Designing a minibinder against an EAL domain protein

An arginine one place from the C terminus stands out in the binding site of this EAL domain-containing protein from Enterobacteriaceae, offering both a positive charge and a long side chain to lean on. All structures and binding outcomes described here are computed, not measured.

Target sequence: MLTGYKFESIRALRSEHVIAWEVLSTALPHVDLEDYFCSMPATQRKAHFFAQLRHAMFCEAGDKYYLNATTDLLLETDFLDRLKEETPSPERLAVEVTDLYRLVHLDDTQSRTLRTCIATLHRWGIEVWADDVCEDILPDLLASQIRFCGVKIDKHTFWGGRTEREKFLQLTRQCKRLASKVLIEGIETAGDFALARSSAADYGQGYLWGRP

Starting 93-residue minibinder: GKKFGEFSEVVEYDKEERVITLIITGDNGAYMEQTFLKSEFTNENAERIVRKFVRSFESFYQEMYGDLSKKQLENLEKIEESMVEEVLEILKQ

In silico complex, binder last:
Amino acid sequence: MLTGYKFESIRALRSEHVIAWEVLSTALPHVDLEDYFCSMPATQRKAHFFAQLRHAMFCEAGDKYYLNATTDLLLETDFLDRLKEETPSPERLAVEVTDLYRLVHLDDTQSRTLRTCIATLHRWGIEVWADDVCEDILPDLLASQIRFCGVKIDKHTFWGGRTEREKFLQLTRQCKRLASKVLIEGIETAGDFALARSSAADYGQGYLWGRP
Amino acid sequence: GKKFGEFSEVVEYDKEERVITLIITGDNGAYMEQTFLKSEFTNENAERIVRKFVRSFESFYQEMYGDLSKKQLENLEKIEESMVEEVLEILKQ
Repeated sequence: MLTGYKFESIRALRSEHVIAWEVLSTALPHVDLEDYFCSMPATQRKAHFFAQLRHAMFCEAGDKYYLNATTDLLLETDFLDRLKEETPSPERLAVEVTDLYRLVHLDDTQSRTLRTCIATLHRWGIEVWADDVCEDILPDLLASQIRFCGVKIDKHTFWGGRTEREKFLQLTRQCKRLASKVLIEGIETAGDFALARSSAADYGQGYLWGRP
Repeated sequence: GKKFGEFSEVVEYDKEERVITLIITGDNGAYMEQTFLKSEFTNENAERIVRKFVRSFESFYQEMYGDLSKKQLENLEKIEESMVEEVLEILKQ
């Protein structure tokens, strides 16, 4: 069962200033959060997203919050209307799309709806980010014709860069061609930070700035 | 950490990483956590940052468990005051 929220900072790599907070749910000890969310019905995931949204919009002006969403949520017929009603400060919200590996399974109507949804969110001032990006998904992202505001490179891809530095640096340059903003997840050590700062990425997050 | 009624607060300072973590818990398992760089706090902004964090917990708790009693609200105000004092003490280091 979910017990509350943890706010993880997202920081500019050059200045270390906080630019936003990712809202993450907490659970009782020993609950596997990935399994919990994977088994959650779509209606509950939707309710959870809007609960996080109400919480984020209750916070003082100036702070920006990143919320996680799945493609099925963005495809809901009432999603845009409800989001507009519940987001009085759209510039303070970013949405991370967490299941982009599913893009290849969408039919033409779903693909067009998703593209239109994301374009509409951008028109309202809400940033939409591609989450869990690795080299394997890049062709699918390009084929989708979706214009994301940013790309989040997953921690396992970043950790591979600890030993394959040049390959990782090239990946960050490829991501910068796809979106204007690139964020690296999983920065845990001073060495990780140095690697991230030497890349084309703009932002980072990880246990270097938090508690495990 | 210090307990006020069913609510507890912890302010943790990791000198090595130079981070301050704010935590509030409830006896029923409610939990909220946020970590900052020490340098992000000043004597002038500490009250505002802590108040925002405590208000976030209050809002979450009310949504999950219903309206808070007057005593519960008083206890969260004591949490806020205690956390501010702890942060200010860390800033003197």

The binder's fourth strand pairs with the target strand running from Thr3 to Phe7. Its second and third strands meet target Trp209 and Arg211, while its first helix reaches the target helix bearing Arg54 and Phe58. Each step applies swaps to the working design, the best binder so far, and is judged against it.

Thr21→Tyr + Leu37→Lys is predicted to weaken binding greatly. On the third strand, Tyr21 keeps the contact with target Arg211 and adds a hydrogen bond to its backbone. On the fourth, Lys37 still meets target Trp209 but loses Arg11. Charge repulsion or the tyrosine's bulk could be responsible, and neither swap is kept.

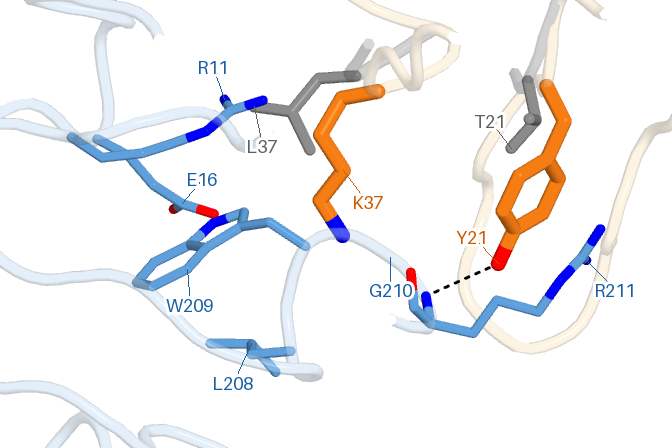
Thr21→Tyr + Leu37→Lys near target Arg11, Trp209 and Arg211, with old side chains gray, new ones orange and target residues blue. These views use one predicted model apiece and draw its polar contacts as dashes; only those that persist from model to model count as bonds in the text.

Leu37→Val + Glu40→Asn + Arg48→Leu sharply weakens predicted binding and is dropped. The binder shifts: Val37 and loop residue Asn40 leave target Arg11 for Asp63, and binder Glu12 loses its salt bridge to target Arg211. Helix position 48 has no lasting contact before or after. The new hydrogen bonds apparently cannot replace the old anchors.

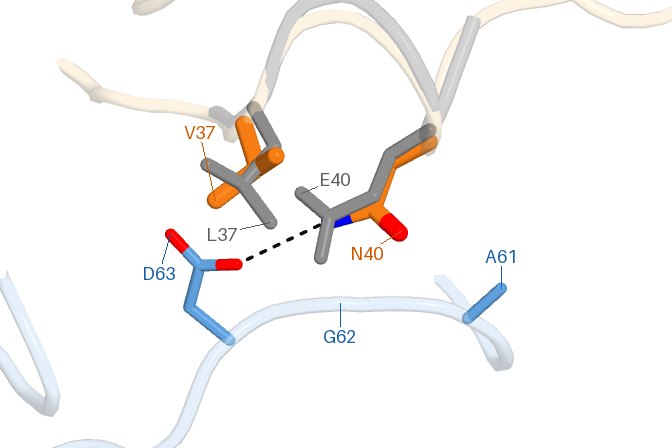
Leu37→Val + Glu40→Asn near target Ala61, Gly62 and Asp63, with the old binder laid onto the new pose.

Asp14→Leu + Glu17→Arg + Glu33→Asp is predicted to strengthen binding, and all three enter the working design. In a binder loop, Glu17 only grazes target Leu208, whereas Arg17 lies against target Tyr207 and hydrogen-bonds to its backbone. Asp33 preserves the strand pairing and the salt bridge to target Lys6, and position 14 stays off the interface. The arginine is a plausible cause, though it is not tested alone.

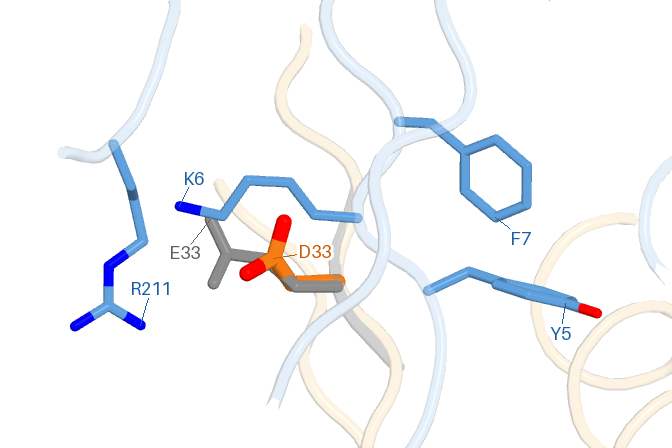
Glu33→Asp beside target Tyr5, Lys6, Phe7 and Arg211.

With Met32→Gly + Ser59→Phe + Phe60→Met, predicted binding is far weaker, and the variant is set aside. Glycine removes the strand side chain resting on target Tyr5 and Phe7, and the binder adopts a different pose. In its helix, position 59 loses target Phe58, and position 60 trades target Gly4 and Tyr5 for Thr3. Lost hydrophobic packing and a floppier strand are likely contributors.

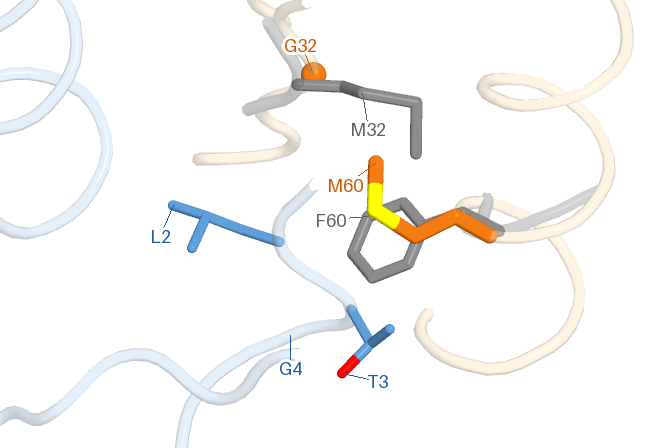
Met32→Gly + Phe60→Met near target Leu2, Thr3 and Gly4, with the old binder laid onto the new pose.

Val19→Trp + Asp33→Trp is expected to weaken binding severely and is not retained. Trp19 spreads from target Trp209 across Leu208 to Arg211. Trp33, however, loses the salt bridge to target Lys6 and the backbone bonds to Tyr5 and Phe7, while binder Tyr31 also unpairs from target Tyr5. The large rings may pry the strands apart.

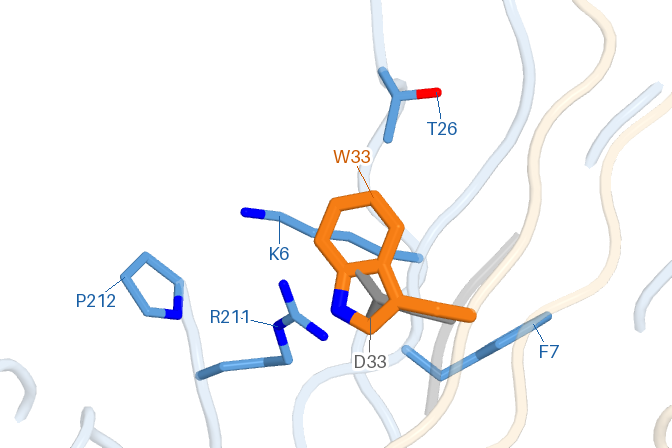
Asp33→Trp among target Lys6, Phe7, Arg211 and Pro212.

Thr35→Ser + Leu37→Ala strengthens predicted binding and is carried forward. Where Thr35 rests on target Gly210, Ser35 forms a backbone pair with target Phe7 and hydrogen-bonds to Ser9 and Trp21. Ala37 gives up leucine's packing on target Arg11 and Trp209, and binder Glu40 loses its salt bridge. Smaller side chains may let the fourth strand settle closer and pair further.

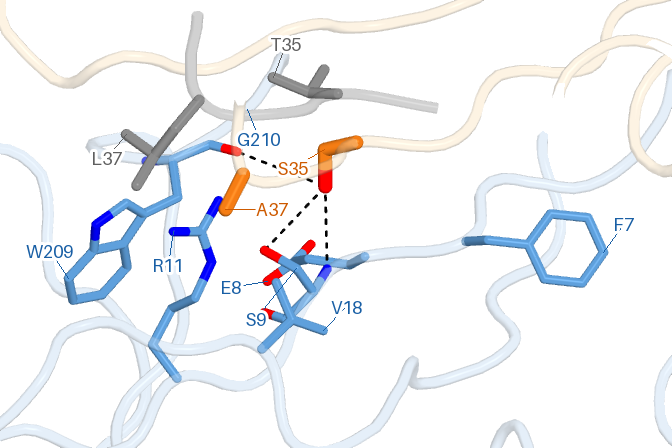
Thr35→Ser + Leu37→Ala near target Phe7, Ser9, Arg11 and Trp209.

Asp33→Glu + Phe60→Met leaves predicted binding about the same, so the working design stands. The longer Glu33 bridges to target Arg211 as well as Lys6. Met60 still covers target Gly4 and Tyr5 but loses Thr3 and His55. These gains and losses may cancel.

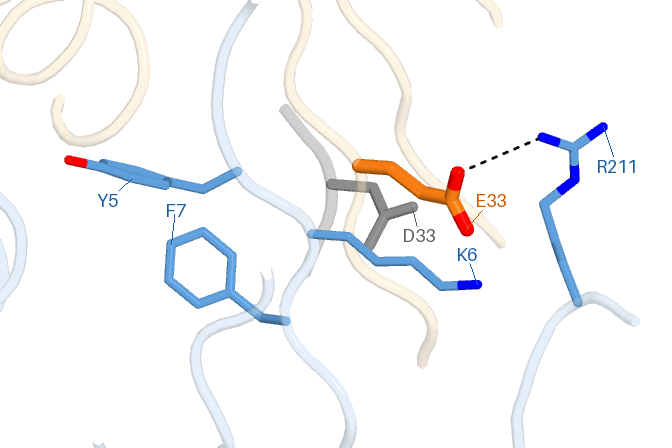
Asp33→Glu beside target Tyr5, Lys6, Phe7 and Arg211.

Ser35→Asn + Glu40→Tyr + Glu63→Ser is predicted to weaken binding drastically and is discarded. The variant cannot be placed reliably on the target, so its contacts are unknown. The swaps replace the serine bonded to target Ser9, the loop residue against target Val18 and Trp21, and the helix acid paired with target Arg54. Any of these could matter.

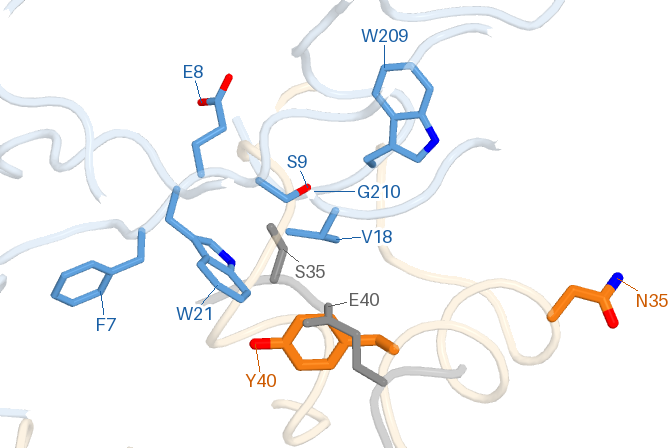
Ser35→Asn + Glu40→Tyr near target Ser9, Val18 and Trp21, with the variant laid onto the earlier design's pose.

For Asp33→Glu + Asn75→Asp, the prediction is much weaker binding, and the working design is unchanged. Glu33 again adds a salt bridge to target Arg211, but binder Ser35 unpairs from target Phe7 and binder Arg17 loses target Glu16 and Phe193. Position 75, on the second helix, has no stable contact either way. Since Glu33 is tolerated in earlier designs, the contacts do not explain so large a fall.

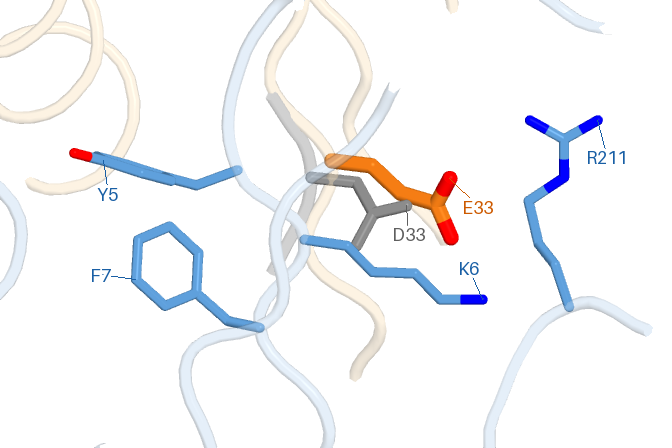
Asp33→Glu with target Lys6 and Arg211.

Ala37→Asp + Ser59→Asn makes little difference to predicted binding and is not adopted. Unlike the alanine, which only brushes the target, Asp37 hydrogen-bonds to target His17. Asn59 sits on target Phe58 as serine does. Elsewhere binder Lys52 loses its salt bridge to target Asp63, perhaps offsetting the gain.

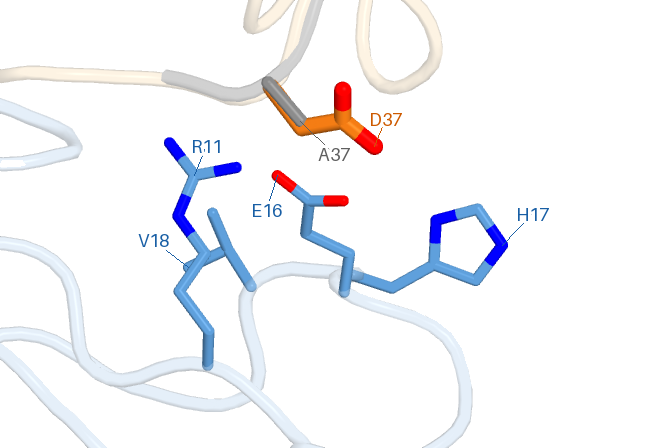
Ala37→Asp near target Arg11, Glu16, His17 and Val18.

Arg18→Lys + Asp33→Glu + Ala37→Leu + Ser59→Phe is predicted to strengthen binding and becomes the working design. Phe59 spans target Arg54, His55 and Phe58, where serine reaches only Phe58. Leu37 regains target Arg11 and Trp209, Glu33 adds packing on target Arg211, and position 18 stays out of contact. Binder Glu40 recovers its salt bridge to target Arg11, although Ser35 loses its backbone pairing. Broader packing may explain the gain, but no single swap can be credited.

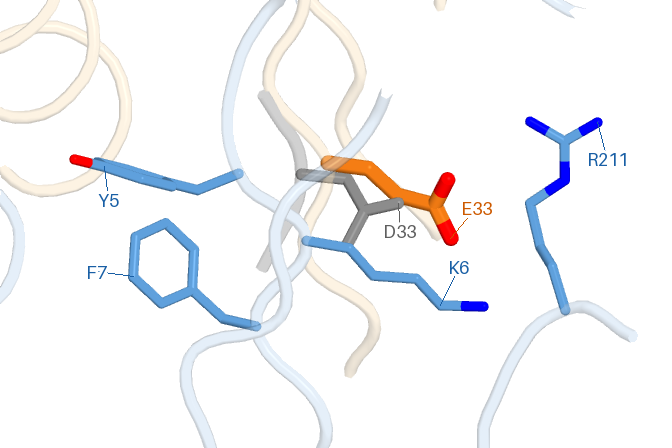
Asp33→Glu alongside target Tyr5, Lys6, Phe7 and Arg211.

After Glu40→Asp + Phe59→Gly + Phe60→Leu, predicted binding holds roughly level, and the working design stays. Asp40 keeps the salt bridge to target Arg11, and Leu60 still covers target Gly4 and Tyr5. Gly59 all but leaves the target helix, suggesting that a ring there is dispensable. New contacts from binder Met64 to target Leu2 and Thr3 may compensate.

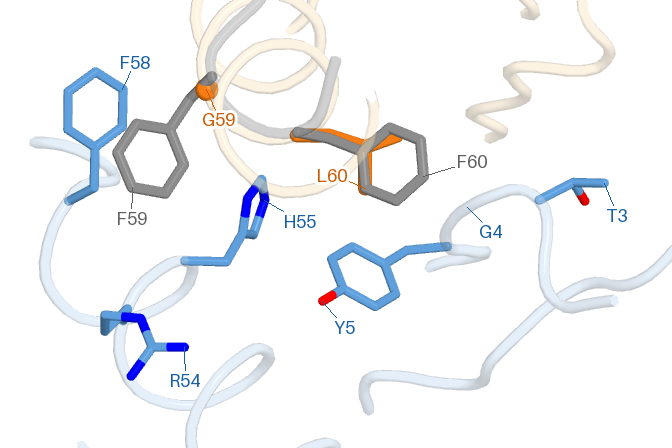
Phe59→Gly + Phe60→Leu near target Gly4, Tyr5, His55 and Phe58.

Arg17→Ala + Tyr31→Ile weakens predicted binding and is dropped. Ala17 loses the hydrogen bonds to the target backbone at Tyr207 and Gly210, along with packing on Leu208. Ile31 keeps the strand pairing, but its side chain moves from target Thr26 to Thr3. The result fits a useful role for the arginine, though the lost ring may also count.

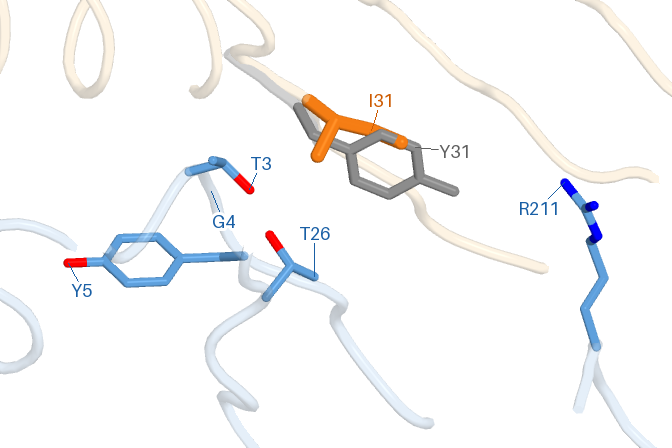
Tyr31→Ile beside target Thr3, Tyr5 and Thr26.

Tyr31→His + Asn75→Asp is predicted to leave binding essentially unchanged and is not carried forward. His31 keeps both the pairing with target Thr3 and Tyr5 and the contact with Thr26, so a smaller ring seems sufficient. Asp75 again makes no lasting contact, and its tolerance here argues against blaming it alone for the earlier fall.

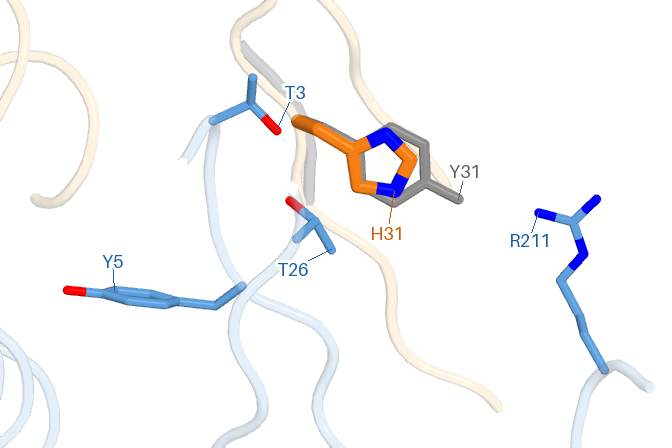
Tyr31→His beside target Thr3, Tyr5 and Thr26.

Ile23→Gln + Gln34→Leu + Phe59→Thr greatly weakens predicted binding and is set aside. On the third strand, Gln23 scarcely reaches target Arg211, against which the isoleucine packs. Leu34 retains target Phe7 and Trp21, while Thr59 keeps only target Phe58. Because even glycine is tolerated at 59 in another variant, suspicion falls more on positions 23 and 34, though the contacts do not settle it.

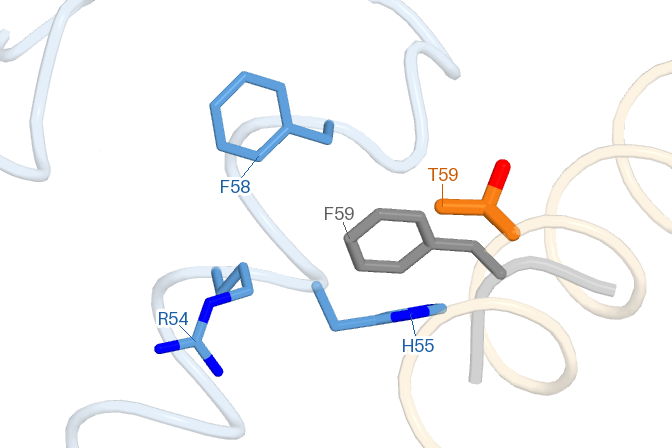
Phe59→Thr against target Arg54, His55 and Phe58.

The best design overall is predicted to bind far more strongly than the start. It carries Asp14→Leu + Glu17→Arg + Arg18→Lys + Thr35→Ser + Ser59→Phe, with Glu33 and Leu37 back as they began.

Final sequence: GKKFGEFSEVVEYLKERKVITLIITGDNGAYMEQSFLKSEFTNENAERIVRKFVRSFEFFYQEMYGDLSKKQLENLEKIEESMVEEVLEILKQ

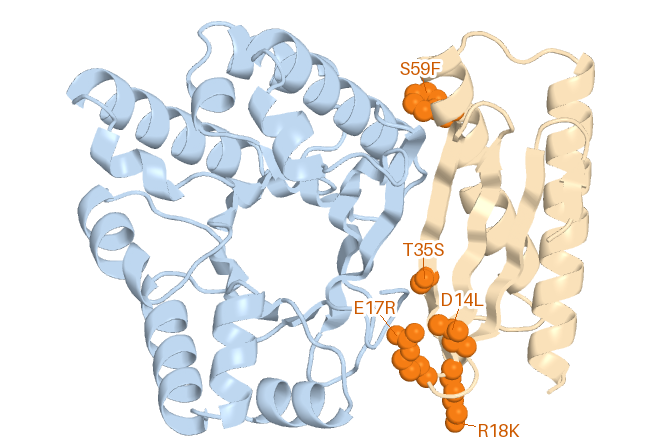
The final complex, with the target pale blue, the binder pale orange and side chains that differ from the start as orange spheres.

The predictions favor a binder that pairs with target Thr3 to Phe7 through the backbone of positions 31 and 33. Along that binder strand they favor a ring at 31, methionine at 32 against the target's aromatics, an acid at 33 facing target Lys6, glutamine at 34 and a small hydroxyl side chain at 35. The target's C-terminal loop is best met by binder Arg17 bonding to its backbone, Glu12 countering target Arg211, and the compact Val19, Thr21 and Ile23.

Binder Leu37 and an acid at 40 suit target Arg11, although 37 also accepts alanine or aspartate. On the binder helix, the favored design pairs Lys52 with target Asp63 and Glu63 with target Arg54. Position 60 takes several hydrophobic side chains, and 59 is permissive, with phenylalanine making the broadest contact.

Because the swaps come in groups, the warnings are tentative. The predictions disfavor variants with bulky aromatics at binder positions 19, 21, 33 or 40, glycine at 32, lysine or valine at 37, glutamine at 23, or alanine in place of Arg17.